The target is bacterial rubrerythrin, with this sequence: MSKLGGSKTEGNLKAAFAGESQANRRYLYFAQKADVEGYNDVATVFRSTAEGETGHAHGHLEFLEAVGDPATGLKIGGTSDNLKAAIAGETHEYTDMYPGMARTAREEGFDEIAEWFETLAKAEKSHAGRFQKALDTL

The starting minibinder has this sequence: DFVKEFLEFLDKIDSGELDESAASLIKKLKKYLEKAEELAEKFPYMRRYYDAIKEIVEYYVDELANR

In silico complex, binder last:
């Protein structure tokens, strides 16, 4: 019962990591809107809270290192392993996830969203390439 | 539209379909980025795409320059 891999606690750590990461980006997005609307003190609250969400997310990820990258299942911790995990994640995104999402969006009649997903697939290919170059020069 | 044309151009670079020098392709990629910047100043939907187009162009330019 001390094995984290395969436990409900592993599942909870992954869910919490995803939730904290999502909250971080939502709060940064809300802060931009608050600034545009002239609520600069509110924007500061959103940004400072987002900094806390980053800390929470990194805390969860530190525990998950014992199991593997929550996104890919690959080993993480050292820079070489982190680059390999990042390459694998980006490669899945540009070869499978975004192309599949784009096809579904077009079938459902959301052509602008499909074009957005297709564009992001190209961006993720560039990320995979940049991470590969970094790994090759490590 | 502009984004569709850009994505199709990238596909042609990836497939090797274009019979053009690396220098010629780099020049065209930079023109796409210039146009994306112009459109982003004018249209909200292009502002959303601009950062992605920039990072894509920079990657392809670097790849072509290192052939």
């Amino acid at each position: 019962m001390s094995k984290l891999g395969g436990s409900k606690t592993e599942g909870n750590l992954k869910a919490a990591f995803a939730g904290e990461s999502q909250a971080n980006r939502r709060y940064l997005y809300f802060a931009q809107k608050a600034d545009v609307e002239g609520y600069n003190d509110v924007a500061t609250v959103f940004r400072s809270t987002a900094e806390g969400e980053t800390g929470h997310a990194h805390g969860h990820l530190e525990f998950l290192e014992a199991v593997g990258d929550p996104a890919t299942g690959l080993k993480i911790g050292g820079t070489s392993d982190n680059l390999k995990a990042a390459i694998a994640g980006e490669t899945h995104e540009y070869t499978d996830m975004y192309p599949g999402m784009a096809r579904t969006a077009r079938e459902e009649g959301f052509d602008e969203i499909a074009e957005w997903f297709e564009t992001l697939a190209k961006a993720e290919k560039s990320h995979a390439g940049r991470f590969q170059k970094a790994l090759d020069t490590l | 539209d502009f984004v569709k044309e850009f994505l199709e151009f990238l596909d042609k670079i990836d497939s090797g379909e274009l019979d053009e020098s690396a220098a010629s392709l780099i020049k065209k990629l930079k023109k796409y980025l210039e146009k994306a910047e112009e459109l982003a100043e004018k249209f909200p939907y292009m502002r959303r795409y601009y950062d992605a187009i920039k990072e894509i162009v920079e990657y392809y330019v670097d790849e072509l320059a290192n052939r």

All structures and outcomes described here are computed predictions rather than measurements, and real binding may differ.

What does Ala52Gln + Ile56Met + Tyr59His do to the starting binder? It is predicted to weaken binding. All three positions lie in helix 3, where Ala52 grazes the target's Thr119 and Ala123, Ile56 rests against its Lys122 and Ala123, and Tyr59 covers its Ser126 and Gly129. The mutant cannot be placed reliably, so its contacts are unknown and no single mutation can be blamed.

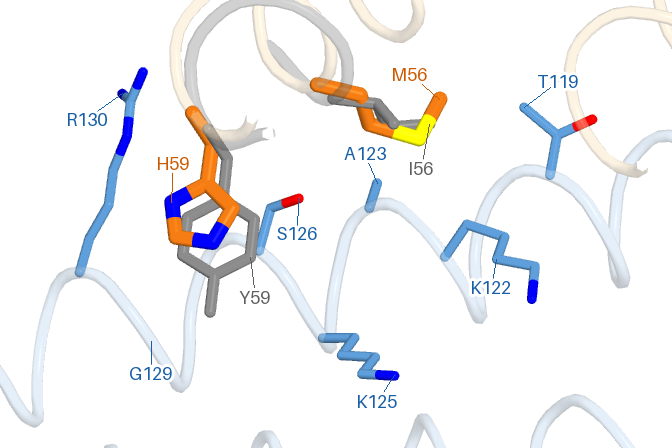
Tyr59His and Ile56Met near target Lys122, Ala123, Ser126 and Gly129, with old side chains gray, new ones orange and target residues blue. In every panel, a dashed line is a polar contact in that particular model; the text follows the consensus of the predictions, so the two can differ.

How does the starting design fare with Leu7Asp + Tyr49Val? It is predicted to bind far more weakly. Leu7 in helix 1 normally leans on target Glu118, and Tyr49 in helix 3 on target Trp116 and Thr119. No dependable complex emerges, but aspartate may be repelled by Glu118, and valine may be too short to replace the ring.

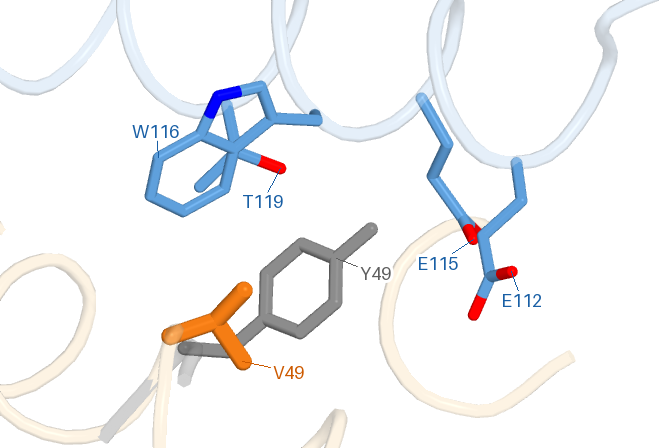
Tyr49Val beside target Glu115, Trp116 and Thr119.

What follows from Lys4Glu + Asp62Ser? Predicted binding is about the same, so the starting design remains the running best. Position 4 in helix 1 only brushes target Glu115, whichever charge it carries. In helix 3, Ser62 trades the aspartate's salt bridge to target Lys133 for a hydrogen bond, which may be an adequate substitute.

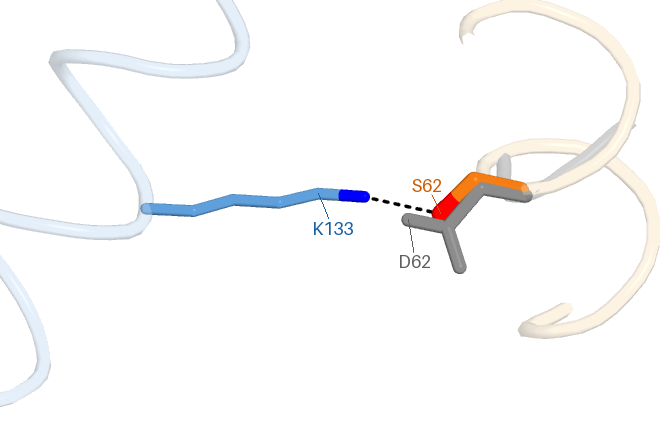
Asp62Ser beside target Lys133.

What is the effect of Val3Arg + Lys4Arg + Asp11Ile, all in helix 1? This step is predicted to weaken binding greatly. Beforehand, Val3 sits against target Glu115, Lys4 skims it, and Asp11 forms a salt bridge with target Lys122. Isoleucine cannot keep that charge pair, which is a plausible cost, though the mutant yields no trustworthy structure to check.

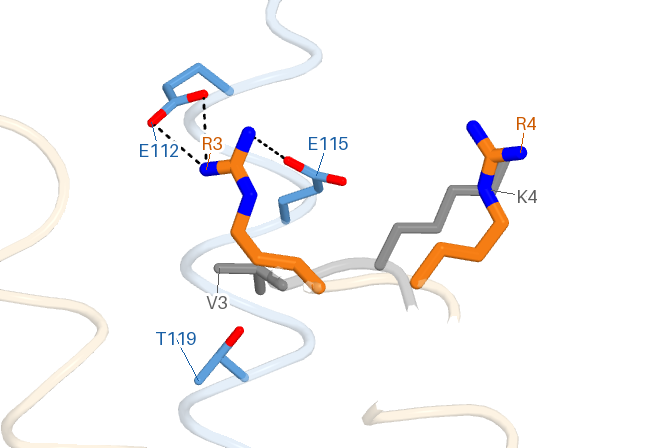
Val3Arg and Lys4Arg near target Glu112, Glu115 and Thr119.

Does Leu7Phe + Glu55Ala help or hurt? Binding is predicted to be much weaker, and the binder's placement becomes uncertain. Glu55 in helix 3 lies against target Ala123 and His127 and hydrogen-bonds to the histidine, which an alanine side chain cannot do. Phenylalanine may also fit poorly where Leu7 meets target Glu118, but the two effects cannot be separated.

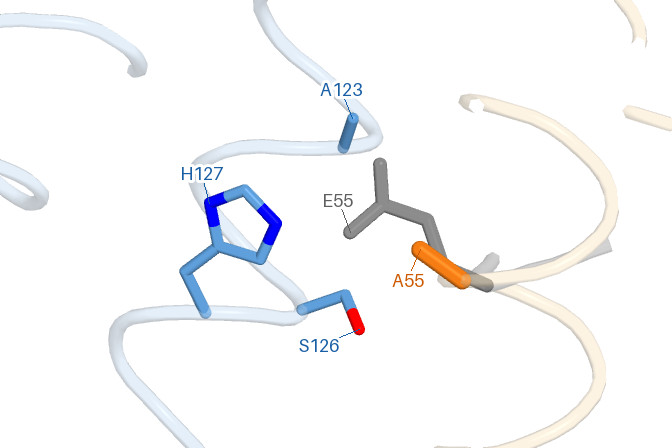
Glu55Ala near target Ala123, Ser126 and His127.

What happens with Val3Lys + Arg48Ile + Ala52Phe? The mutant is predicted to bind far more weakly than the starting design. It gives up Arg48 in helix 3, which pairs with target Glu112 and lies against target Trp116. It also alters the residue touching target Glu115 and puts a large ring where Ala52 approaches the target helix. Lost charge pairing and crowding are both possible, but no reliable bound arrangement shows either.

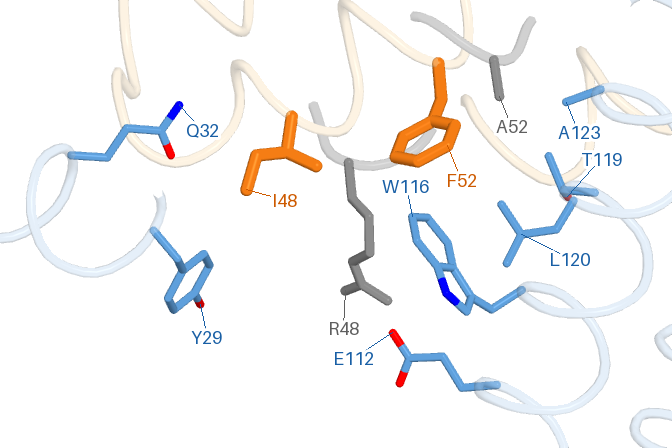
Ala52Phe and Arg48Ile near target Glu112, Trp116, Thr119 and Leu120.

How does Leu7His + Tyr49Glu + Ala52Val compare with the start? It is predicted to bind more tightly and becomes the running best. His7 keeps the leucine's contact with target Glu118, reaches Thr119 and Lys122, and hydrogen-bonds to Thr119. Glu49 retains the tyrosine's contacts with target Trp116 and Thr119 and also hydrogen-bonds to that threonine. Val52 nestles against target Trp116, Thr119 and Leu120, where alanine offered little.

Together these gains appear to outweigh the costs: Glu49 sits near the like-charged target Glu115, binder Asp14 loses its salt bridge to target Lys122, and binder Glu55 leaves target Ala123.

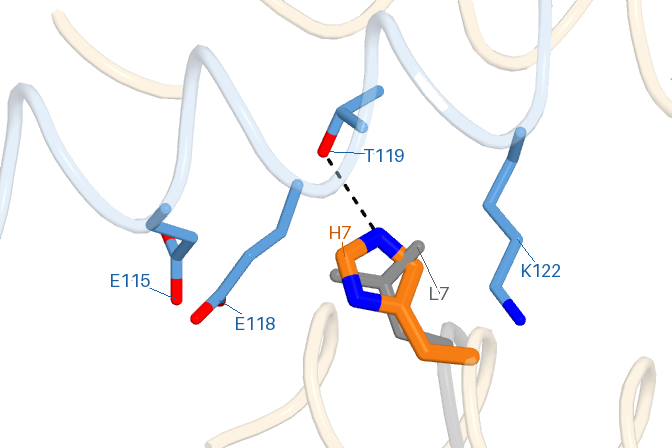
Leu7His among target Glu115, Glu118, Thr119 and Lys122.

What does Asp11Leu + Asp14Glu + Glu49Ala do to this running best? It is predicted to weaken binding sharply. In helix 1, Glu14 preserves the salt bridge to target Lys125, but Leu11 loses the one to target Lys122. Ala49 hardly reaches target Trp116 and no longer bonds to Thr119. These lost polar contacts probably matter more than any relief from repulsion by target Glu115.

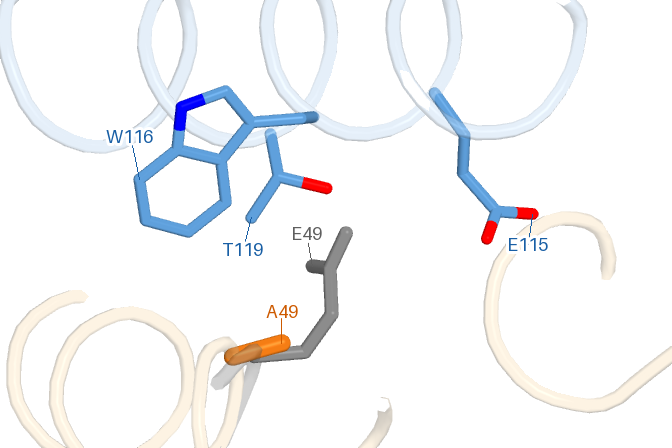
Glu49Ala beside target Glu115, Trp116 and Thr119.

Where does Ser24Lys + Asp62Glu lead? Predicted binding is essentially unchanged, and neither mutation is kept. Position 24 in helix 2 has no lasting contact with the target in either form. In the running best, Asp62 pairs with target Arg130, and glutamate makes the same salt bridge, suggesting that the extra length is tolerated.

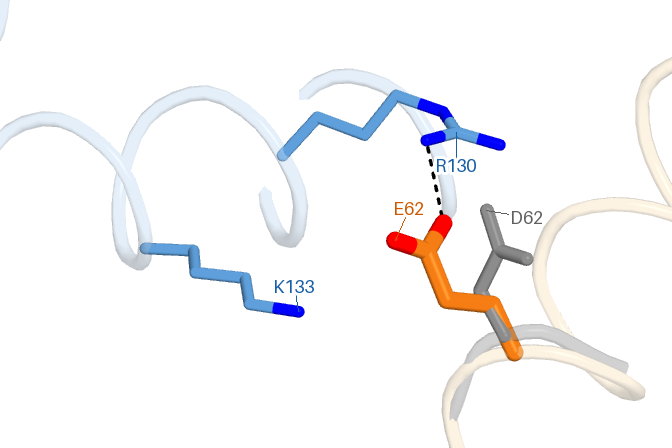
Asp62Glu near target Arg130 and Lys133.

What comes of Tyr45Lys + Asp51Pro in helix 3? The pair is predicted to strengthen binding, and both are carried forward. Lys45 lies against target Glu112 as the tyrosine did and adds a salt bridge to target Glu115. A positive charge plausibly suits this acidic patch, particularly with binder Glu49 nearby. Position 51 stays off the interface, so contacts do not reveal what proline contributes.

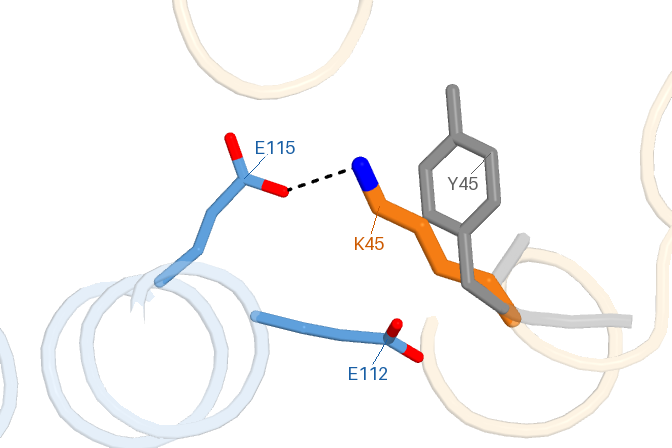
Tyr45Lys beside target Glu112 and Glu115.

How does the binder respond to Leu10Phe + Asp14Ile + Arg48Ile? It is predicted to bind much more weakly. Phe10 in helix 1 still meets target Lys122, and Ile48 still meets target Trp116, but the isoleucines abolish the salt bridges to target Lys125 and Glu112. Binder Asp62 also parts from target Arg130. Binder His7 gains a hydrogen bond to Lys122 and binder Glu49 is no longer close to target Glu115, which apparently does not compensate.

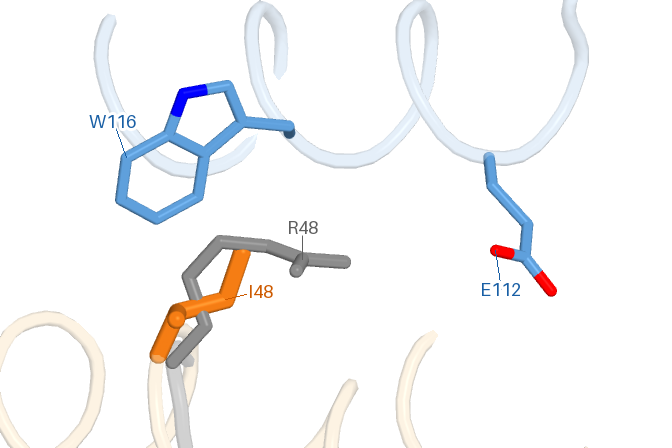
Arg48Ile beside target Glu112 and Trp116.

What about Lys4Gln + Lys31Gly + Phe43Asp? This step is predicted to strengthen binding and gives the new running best. Gln4 brushes target Arg106 as well as Glu115, which the lysine already grazed. Position 31 in helix 2 and position 43 in a loop make no persistent target contact before or after. The contacts do not explain the gain.

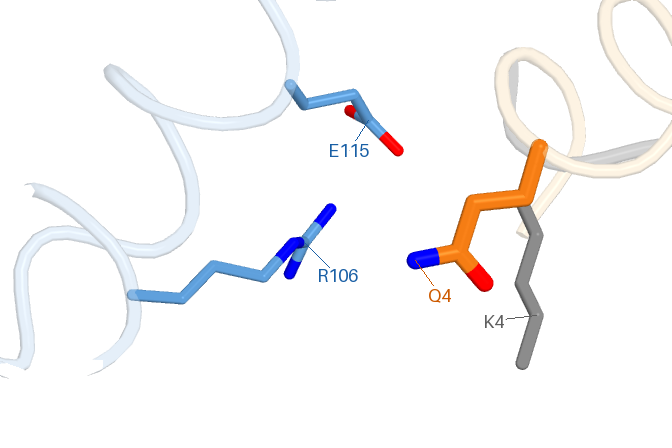
Lys4Gln near target Arg106 and Glu115.

Which way does Leu10Phe + Tyr59His + Glu63Val move the design? Weaker binding is predicted. Phe10 keeps the contact with target Lys122, while His59 holds target Ser126 and Arg130 but loses the tyrosine's contact with Gly129. Val63, late in helix 3, drops the salt bridge to target Lys133. Binder Asp62 switches from Arg130 to Lys133 and binder Tyr60 reaches Ser126, seemingly without making up the difference.

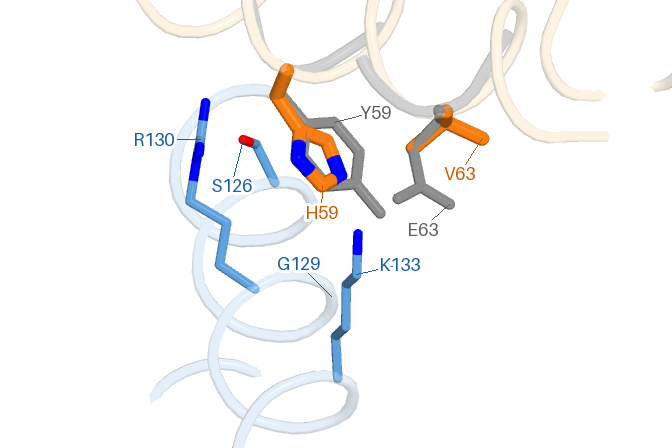
Tyr59His and Glu63Val near target Ser126, Gly129, Arg130 and Lys133.

How does Gln4Lys + His7Ser + Val52Leu affect the running best? The mutant is predicted to bind far more weakly. Ser7 only skims target Lys122, giving up the histidine's contacts with Glu118 and Thr119, including the hydrogen bond. Leu52 meets the same target residues as valine, namely Trp116, Thr119 and Leu120, and Lys4 brushes target Glu115 but no longer Arg106. Position 7 is the likeliest source of the loss, although the bulkier leucine could contribute.

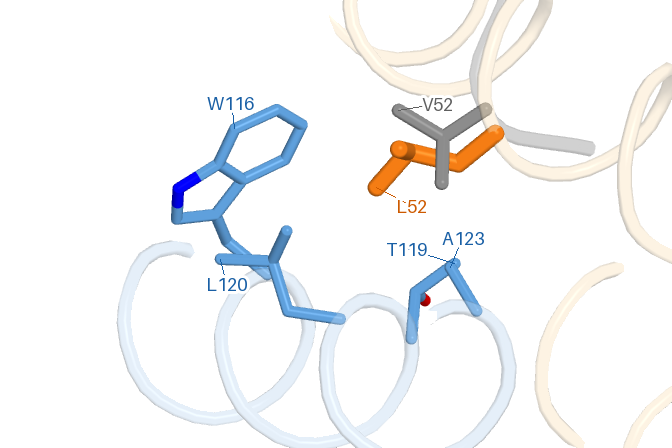
Val52Leu near target Trp116, Thr119, Leu120 and Ala123.

What results from Lys45Gly + Arg48Gln + Glu63Gln? These mutations are predicted to weaken binding. Gly45 loses touch with target Glu112 and Glu115, Gln48 stays on target Trp116 without bridging to Glu112, and Gln63 holds target Lys133 by a hydrogen bond instead of a charge pair. Binder Asp62 also releases target Arg130. Lost electrostatic attraction is a likely cause, and glycine may loosen the helix too.

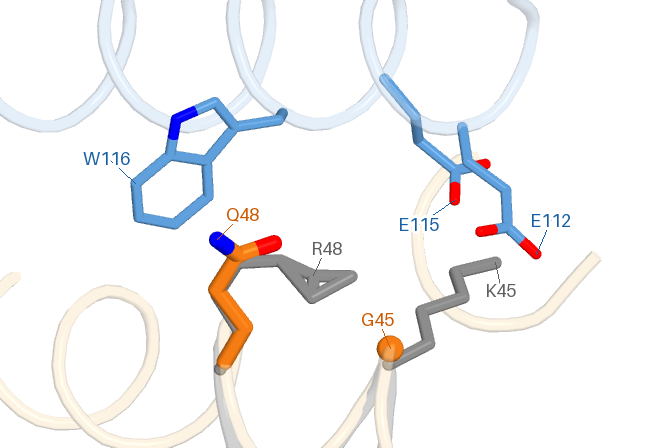
Arg48Gln and Lys45Gly near target Glu112, Glu115 and Trp116.

What does Lys45Ala + Val52Trp + Glu55Asp bring? It is predicted to weaken binding greatly, and the bound arrangement is too uncertain to read. Alanine cannot keep the lysine's salt bridge to target Glu115. Tryptophan may be too large for the valine's place against target Trp116, Thr119 and Leu120, and aspartate may fall short of target His127, to which Glu55 hydrogen-bonds.

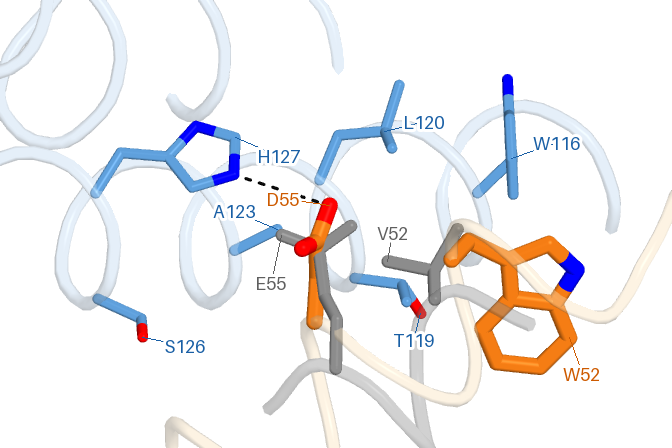
Glu55Asp and Val52Trp near target Trp116, Thr119, Leu120 and His127.

How does Pro44Ala + Arg47Lys + Glu49Tyr turn out? This design is predicted to bind more weakly than the running best. Positions 44 and 47 in helix 3 stay off the interface. Tyr49 keeps the contacts with target Trp116 and Thr119 and hydrogen-bonds to target Glu115 and the Trp116 backbone, but loses the glutamate's bond to Thr119. Binder Lys45 also slips off target Glu112, and binder Val52 off target Thr119, so the ring may be displacing its neighbours.

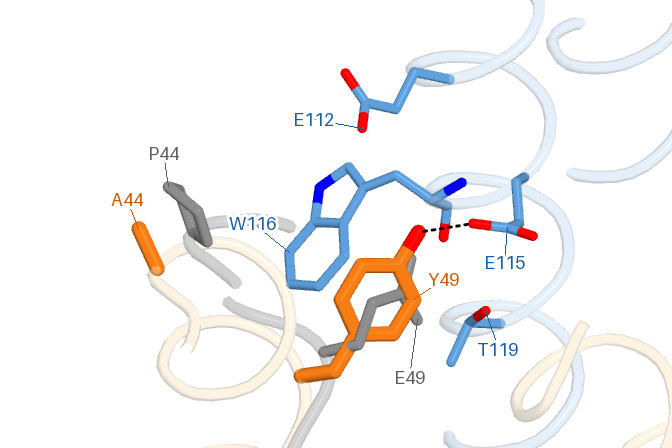
Glu49Tyr and Pro44Ala shown with target Glu112, Glu115, Trp116 and Thr119.

The best design overall carries Leu7His + Tyr49Glu + Ala52Val, Tyr45Lys + Asp51Pro, and Lys4Gln + Lys31Gly + Phe43Asp. It is predicted to bind far more tightly than the start, and its interface is modelled with confidence.

Its sequence is: DFVQEFHEFLDKIDSGELDESAASLIKKLKGYLEKAEELAEKDPKMRREYPVIKEIVEYYVDELANR

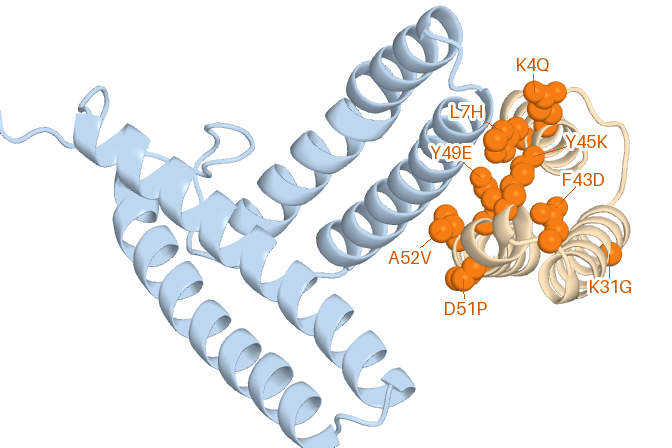
The whole final complex, with the target pale blue, the binder pale orange and the side chains that differ from the start as orange spheres.

The predictions favor a binder that lays helices 1 and 3 along the target from Glu112 to Lys133 and complements its charges. Binder Lys45 and Arg48 meet the acidic end, at target Glu115 and Glu112. Binder Asp11, Asp14, Asp62 and Glu63 pair with target Lys122, Lys125, Arg130 and Lys133 respectively, with position 62 appearing tolerant of change.

At the centre, the favored residues are His7 and Glu49, which both hydrogen-bond to target Thr119, and a compact hydrophobic valine at 52 against target Trp116 and Leu120. Binder Val3, Leu10, Ile56 and Tyr59 supply further packing, and Glu55 bonds to target His127. The predictions disfavor swapping salt-bridging residues for nonpolar ones, putting small side chains at 7 or 49, and placing a large ring at 52. Because every step combines mutations, each of these single-position preferences remains an inference.